# Side-chain substitutions in a nanobody against a CesT family protein

The target was a Tir chaperone (CesT) family protein from Comamonadaceae, or possibly one domain of it: MSLSYEDVLKEFAHHVGLDSEALLRTEEVLIDGFPIGLQLEGSPVSGDVLFFTTLGTPTSEHLDRIARTLLEANNFWVGTGGCTIGLQQETKAVTLCGRIAIDAALTGESLAALLSGFVDTAAFWKAFVEGTPADGGAAPLMPPHMGLRA

The starting binder was a nanobody: QVQLQESGGGLVQAGGSLRLSCAASGQTFNIGIMGWFRQAPGKEREFVALIFWGSGRTYYADSVQGRFTISRDNAETTVYLQMNSLKPEDTAVYYCAAQERGTISSKPPYVYWGQGTQVTVSS

Predicted starting complex, target first:
């Protein structure tokens, strides 16, 4: 029997020692300095939980230097752990976002584990986005390593 | 899972060289990127270099461009950081990191970090 979105968040709050009423009101949790937004998409019992954070707001010039690498990391999730690196249209912030289906596997504990891995991925890419990359030239795009070729 | 073992840190005079190594062991088939980061006392961790495992494509922070080189040994799932022309500003704990290729799941973690190795550059 799967939990609803609200029940998952309550169970998560209990698991990590947070006030569940505050979490449900704000839909935001701070993990290792990363404010993580949570959002229901679709049905509270069969939709998805979206989770997201910002990685930084680089200057346009810096973004131009790193954009190809960020696209490479997204390609077949080779460097994003199943998440997506994006650019927020209005703020120009570089974001990391993911989604997970609400089903029997999603619990407060499994959400906590998922968000821990998400923060580790965010830490990697935040440091990259805020650093000044070397001009290493363009490398060929990697072919997909997923079953498309096997 | 994946375990990362760093080595090669130490004390060196400005202008000198060091080579760091990071050996990955365990379930390494799905590693997509490896990289090096560093953290000086009182500062945030900063990016140093990365290498895409499949293509070998590399990227460097501006502060190390032309002085540091990241490379790999596919047979041993090992990444190296050759650090030349070292400056006191390079003094930090250097961390190896590995990102798995993957999908969102309830199975953590997607990134593995080493415990760090100290590099100290004396003037």

All structures and outcomes were computed, and none was measured experimentally. Numbering runs sequentially along each chain rather than by an antibody scheme.

The target site combined a helix bearing Thr69 and Glu72, a glycine-rich loop from Trp77 to Cys83, and a helix bearing Leu114, Phe124, Trp125 and Phe128. The nanobody's CDR2 faced the first helix, its framework met the aromatic residues of the second, and CDR3 followed the loop toward target Phe51 and Ile100. Each variant was made from, and compared with, the best design so far, termed the baseline.

## Phe52 to Gly and Ser105 to Arg

Binder Phe52 in CDR2 lay against target Thr69, Glu72, Ala73 and Val78, while Ser105 in CDR3 grazed target Ile100 and Leu114. With Gly and Arg in their places, predicted affinity fell sharply. No reliable pose emerged. Losing the ring probably removed important packing, although the arginine may have contributed.

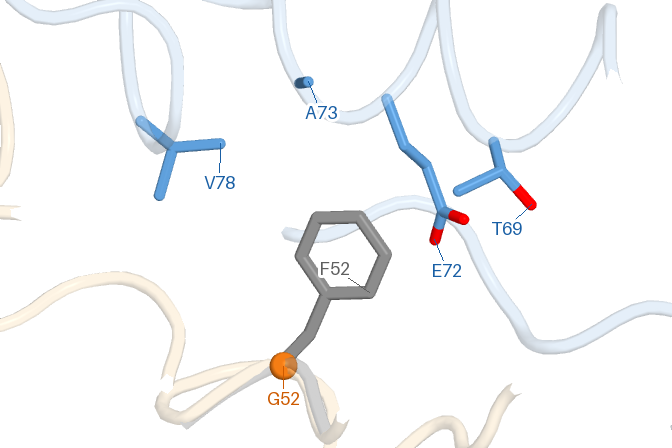
Phe52 to Gly, overlaid on the baseline pose, with the old side chain gray, the new residue orange and target Thr69, Glu72, Ala73 and Val78 blue. Here and below, any dashes link polar atoms that lie close in one sampled model; the discussion ignores those that don't recur across predictions.

## Ser55 to Gly and Tyr110 to Asp

Gly replaced Ser55 in CDR2 and Asp replaced Tyr110 in CDR3, neither of which had consistently touched the target. The variant came out behind in the prediction. Its placement was uncertain, and the earlier contacts did not explain the loss.

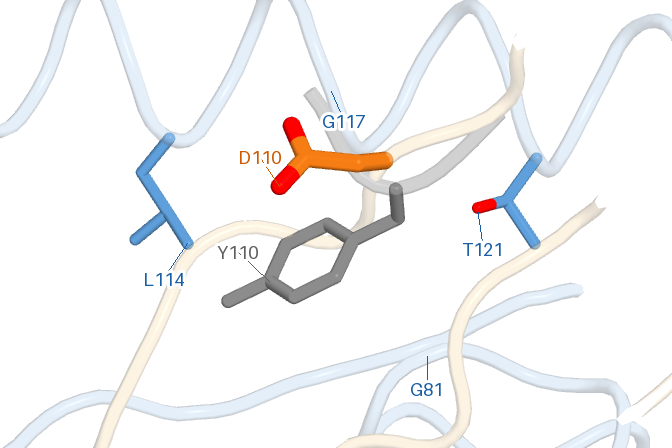
Tyr110 to Asp, with target Gly81, Leu114, Gly117 and Thr121.

## Tyr59 to Ala and Ser105 to Thr

Tyr59 in CDR2, which brushed target Thr69, became Ala, and the peripheral Ser105 became Thr. Predicted binding was improved, and both substitutions were carried forward. Ala59 lightly touched target Thr69 and Phe128, and Thr105 grazed target Leu114. Such marginal contacts offered no clear reason for the gain.

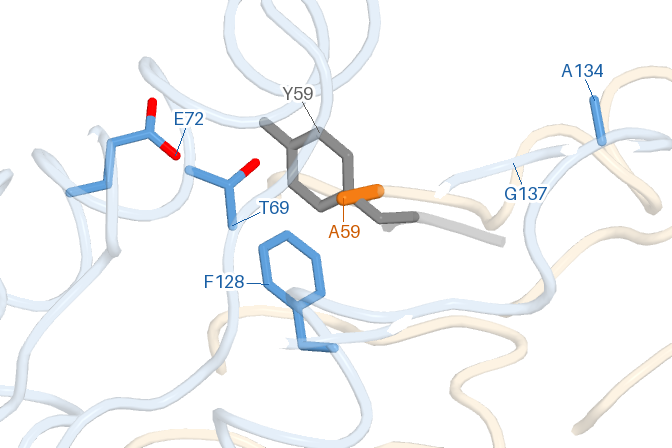
Tyr59 to Ala, with target Thr69, Glu72 and Phe128.

## Gly32 to Ala and Ile104 to His

Gly32 in CDR1, just within reach of target Val78, was changed to Ala. Ile104 in CDR3, nestled against target Phe51, Gly82 and Leu114, was changed to His. The calculation strongly disfavored the pair and gave no dependable pose. A polar ring may have suited this hydrophobic patch poorly, but its effect could not be separated from that of Ala32.

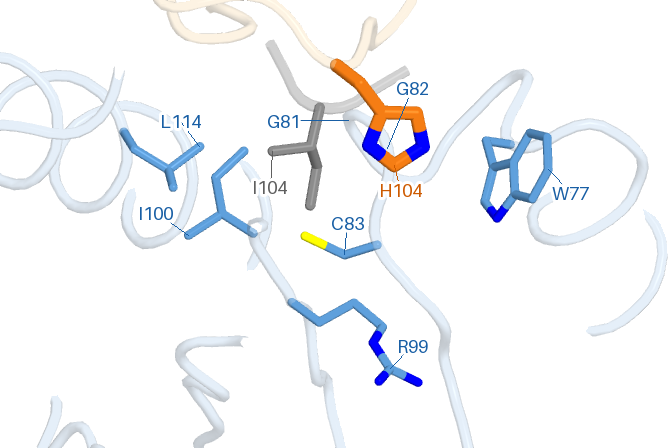
Ile104 to His, with target Gly82, Cys83, Ile100 and Leu114.

## Phe52 to Trp and Pro109 to Gln

Trp replaced Phe52, which spanned the target's Glu72 helix and Val78, and Gln replaced CDR3 Pro109, which rested on target Gly81. Predicted binding was greatly reduced. The nanobody adopted a different pose, with Trp52 against target Gln39 and Gln109 lacking a steady partner. The larger ring may not have fitted the original site, or CDR3 may have needed the proline's rigidity.

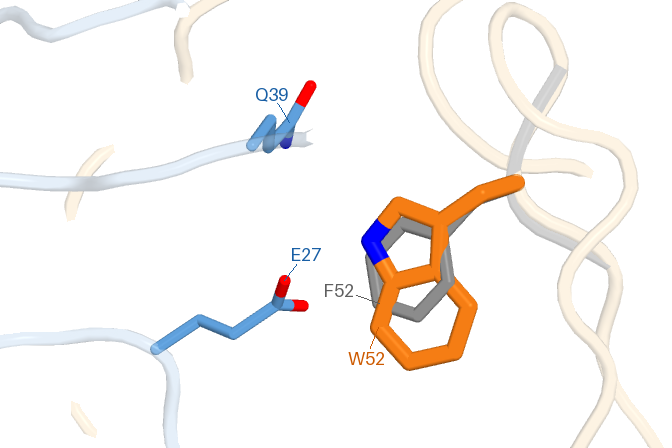
Phe52 to Trp, with the baseline binder overlaid on the new pose, and target Glu27 and Gln39.

## Gly102 to Pro and Thr103 to Asp

In CDR3, Gly102 shared a backbone hydrogen bond with target Gly82, and Thr103 leaned on target Trp77. Substituting Pro and Asp was predicted to diminish binding. The pose shifted: Pro102 touched target Gly81 and Gly82 without the hydrogen bond, Asp103 left Trp77, and binder Ile104 lost Gly82. Proline restricts the backbone and has no amide hydrogen, so it plausibly disrupted the pairing of the loops. New contacts from binder Arg57 to target Thr69 and binder Pro108 to target Ala113 evidently did not compensate.

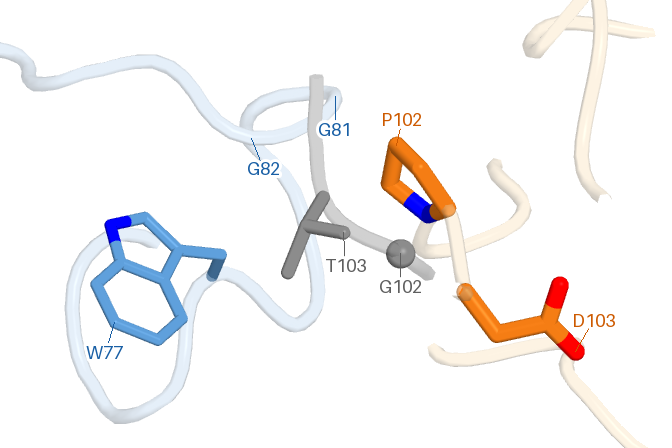
Gly102 to Pro and Thr103 to Asp, with target Trp77, Gly81 and Gly82.

## Arg57 to Lys and Thr103 to Arg

Arg57 in CDR2 formed a salt bridge with target Glu72 while lying against the like-charged target Arg68. It became Lys, and Thr103, on target Trp77, became Arg. Predicted binding was essentially unchanged, and the baseline was retained. Lys57 kept the salt bridge and no longer met Arg68, whereas Arg103 only skimmed target Gly82. Either positive residue apparently served at position 57, and the Trp77 contact seemed dispensable.

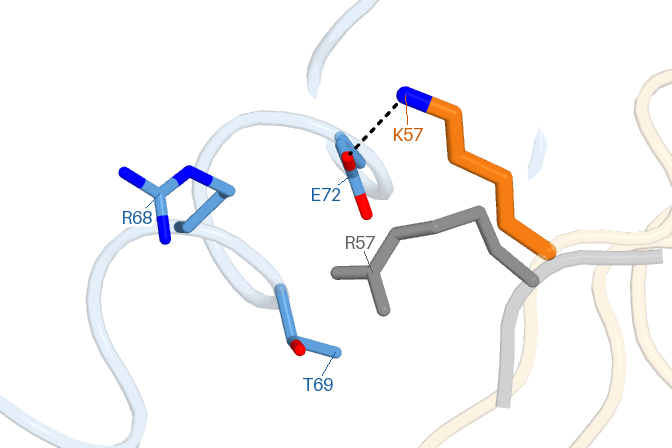
Arg57 to Lys, with target Arg68, Thr69 and Glu72.

## Ala59 to Ser and Ala97 to Tyr

Ser replaced Ala59, at the edge of target Thr69 and Phe128, and Tyr replaced framework Ala97, which sat against target Phe124. This variant came out far behind in the prediction and could not be placed with confidence. Tyrosine probably crowded the space occupied by Phe124, though it was not tested alone.

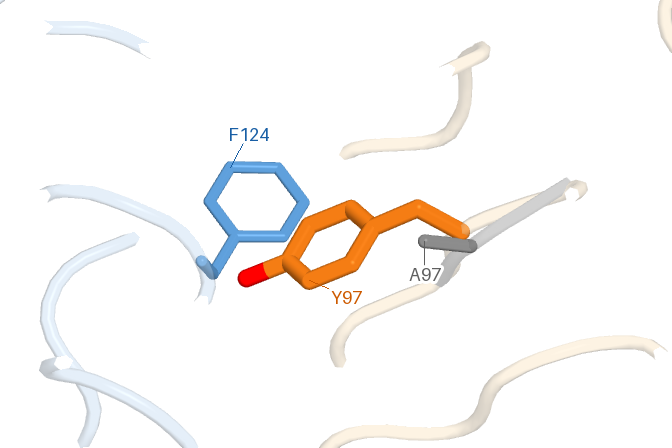
Ala97 to Tyr, overlaid on the baseline pose, with target Phe124.

## Gly32 to Ala, Phe52 to Leu and Ile104 to Phe

This variant placed Ala at Gly32, beside target Val78, Leu at Phe52, on the target's Glu72 helix, and Phe at Ile104, on the target's Phe51 patch. Predicted affinity fell steeply. Ala32 met Val78 more fully, but Leu52 retained only target Glu72, and Phe104 only target Gly82. The lost hydrophobic packing probably outweighed the gains, which included a hydrogen bond from binder Ser55 to target Glu72.

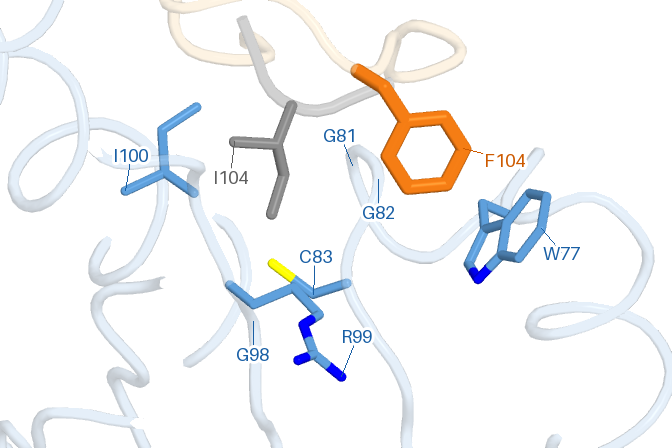
Ile104 to Phe, with target Trp77, Gly82 and Ile100.

## Ile104 to Val and Pro108 to Met

Ile104, against target Phe51, Gly82 and Leu114, was shortened to Val, and CDR3 Pro108, touching only Leu114, became Met. The calculation favored this variant, which became the baseline. Val104 contacted target Phe51, Gly82 and Ile100, while Met108 reached target Gly81, Cys83, Leu114, Gly117 and Phe118. The flexible, nonpolar methionine probably filled a groove between loop and helix that proline could not reach.

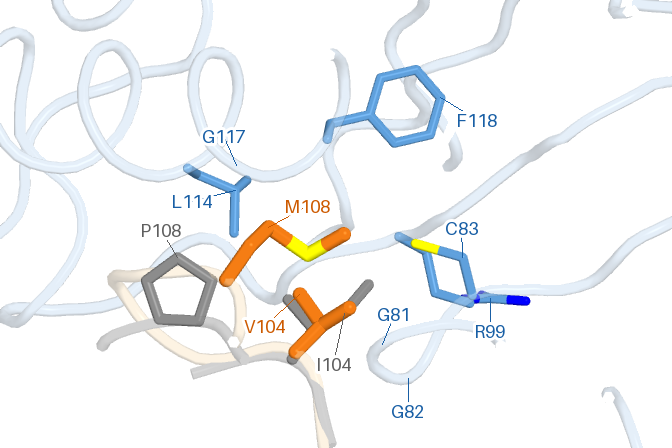
Ile104 to Val and Pro108 to Met, with target Gly82, Cys83, Leu114 and Phe118.

## Ile33 to Gly, Arg101 to Leu and Thr105 to Ala

Ile33 in CDR1 contacted target Gly79 and Trp125. In CDR3, Arg101 lay on target Val78, and Thr105 brushed target Ile100 and Leu114. Changing them to Gly, Leu and Ala, respectively, was predicted to diminish binding severely. No trustworthy pose resulted. Glycine may have left a cavity beside the aromatic helix, although the other substitutions could share responsibility.

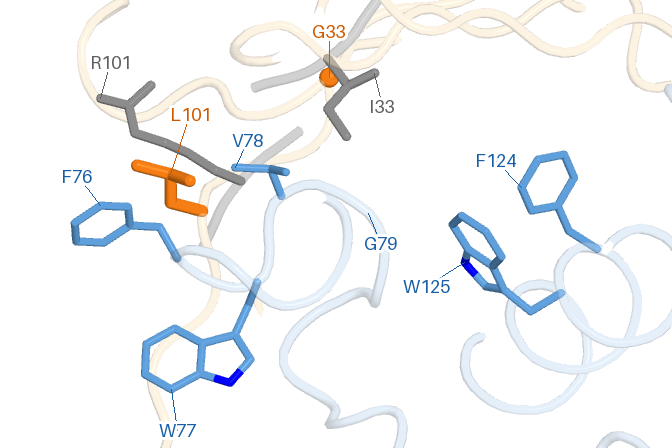
Arg101 to Leu and Ile33 to Gly, with target Val78, Gly79 and Trp125.

## Ser106 to Asn and Met108 to Pro

Ser106 in CDR3, loosely touching target Ala105, Ser110 and Leu114, became Asn, and the groove-filling Met108 reverted to Pro. Predicted binding was reduced. Asn106 found no stable partner, and Pro108 reached only target Leu114. This supported a role for the methionine's packing, though the second substitution prevented a clean attribution.

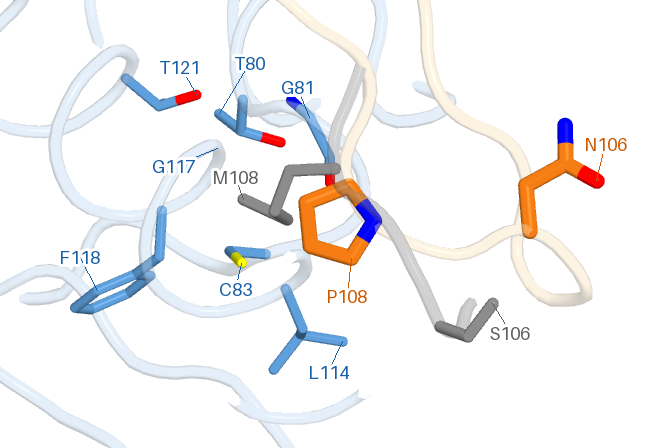
Met108 to Pro and Ser106 to Asn, with target Gly81, Cys83, Leu114 and Phe118.

## Leu50 to Phe and Ala97 to Ile

Leu50 in CDR2, lying among target Thr69, Trp125 and Phe128, was enlarged to Phe, and Ala97, facing target Phe124, to Ile. The variant was heavily disfavored by the calculation. Both positions kept their partners, Phe50 added Phe124, and binder Glu44 no longer approached the like-charged target Glu130. These contacts did not explain the result, although overfilling a snug surface was one possibility.

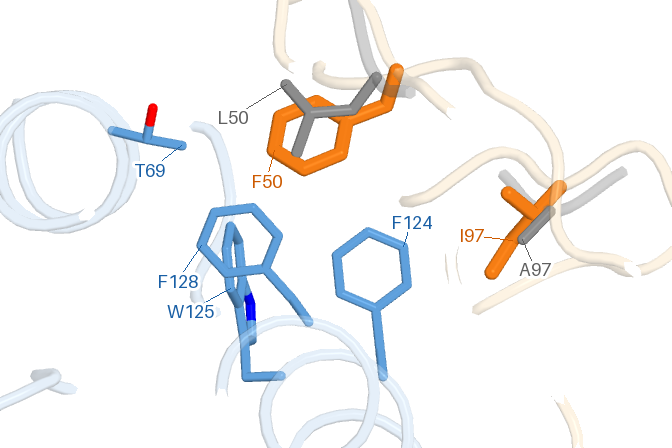
Leu50 to Phe and Ala97 to Ile, with target Thr69, Phe124, Trp125 and Phe128.

## Ile33 to Val, Gln99 to His and Val104 to Ile

Val replaced Ile33, beside target Gly79 and Trp125, and His replaced CDR3 Gln99, which hydrogen-bonded to Trp125 and the Gly79 backbone. Val104, on target Phe51, Gly82 and Ile100, returned to Ile. Predicted affinity rose, and all three substitutions entered the baseline.

His99 kept the Gly79 bond, exchanged the Trp125 bond for one to target Thr121, and lay against Thr121 and Phe124. Val33 moved onto target Phe124, Ile104 retained Phe51 and Gly82, and binder Met108 gained Thr121. Histidine's combination of a flat ring and hydrogen bonding may have suited this junction, but no substitution was isolated.

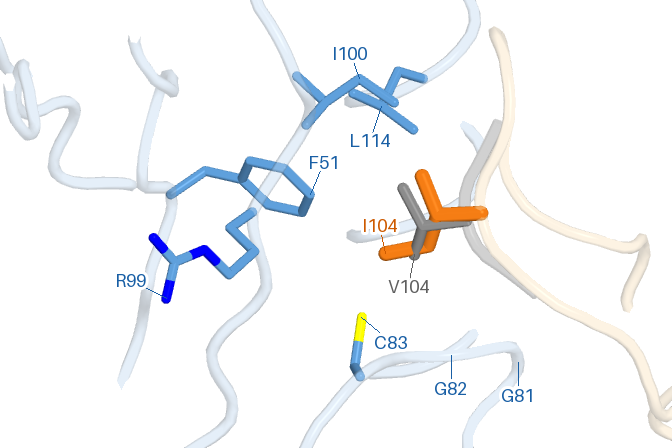
Val104 to Ile, with target Phe51, Gly82 and Ile100.

## Ala59 to Lys and Ile104 to Val

Ala59, now resting on target Thr69, became Lys, and Ile104, on target Phe51 and Gly82, became Val. A large fall in predicted affinity followed. Lys59 hydrogen-bonded to the backbone of target Arg65 and touched Phe128. Val104 traded target Phe51 for Ile100, and binder Met108 lost target Thr121. Because Val104 had appeared in a favored variant, the long, charged lysine near target Arg65 was the likelier cause, although valine may have fitted this baseline less well.

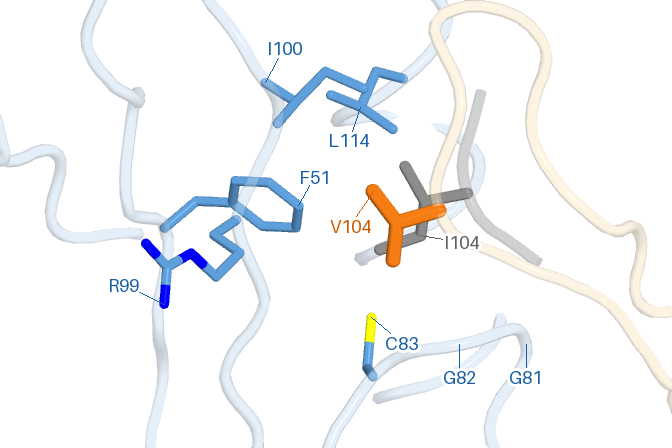
Ile104 to Val, with target Phe51, Gly82, Ile100 and Leu114.

## The resulting design and the target's preferences

The best design carried Val33, Ala59, His99, Thr105 and Met108, and came out far ahead of the start in the prediction, with a confidently modelled interface: QVQLQESGGGLVQAGGSLRLSCAASGQTFNIGVMGWFRQAPGKEREFVALIFWGSGRTAYADSVQGRFTISRDNAETTVYLQMNSLKPEDTAVYYCAAHERGTITSKMPYVYWGQGTQVTVSS

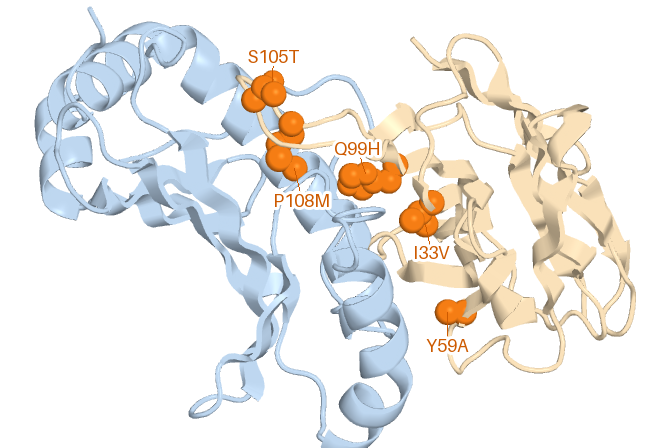
The final complex, with the target pale blue, the binder pale orange and side chains that differ from the start as orange spheres.

Because substitutions were always combined, the preferences at single positions remained inferences. Along the target's loop and adjoining groove, the predictions favored a binder with Gly102 for backbone pairing, a branched aliphatic residue at 104 and a long, flexible, nonpolar residue such as Met at 108. Over the aromatic helix, they favored Val33 together with His99, a moderately sized Leu50 and a small Ala97, alongside the untested framework residues Phe37 and Phe47. At the target's Glu72 helix, they favored Phe at binder position 52, a positive charge at 57 and Ala at 59.

The calculation disfavored variants that added bulk at binder position 50 or 97, removed the side chain at 33, replaced Phe52, or introduced Lys59, Pro102 or an aromatic ring at 104. Overall, the predictions favored extending nonpolar packing into the groove beside target Phe118 while preserving the close fit around target Phe124.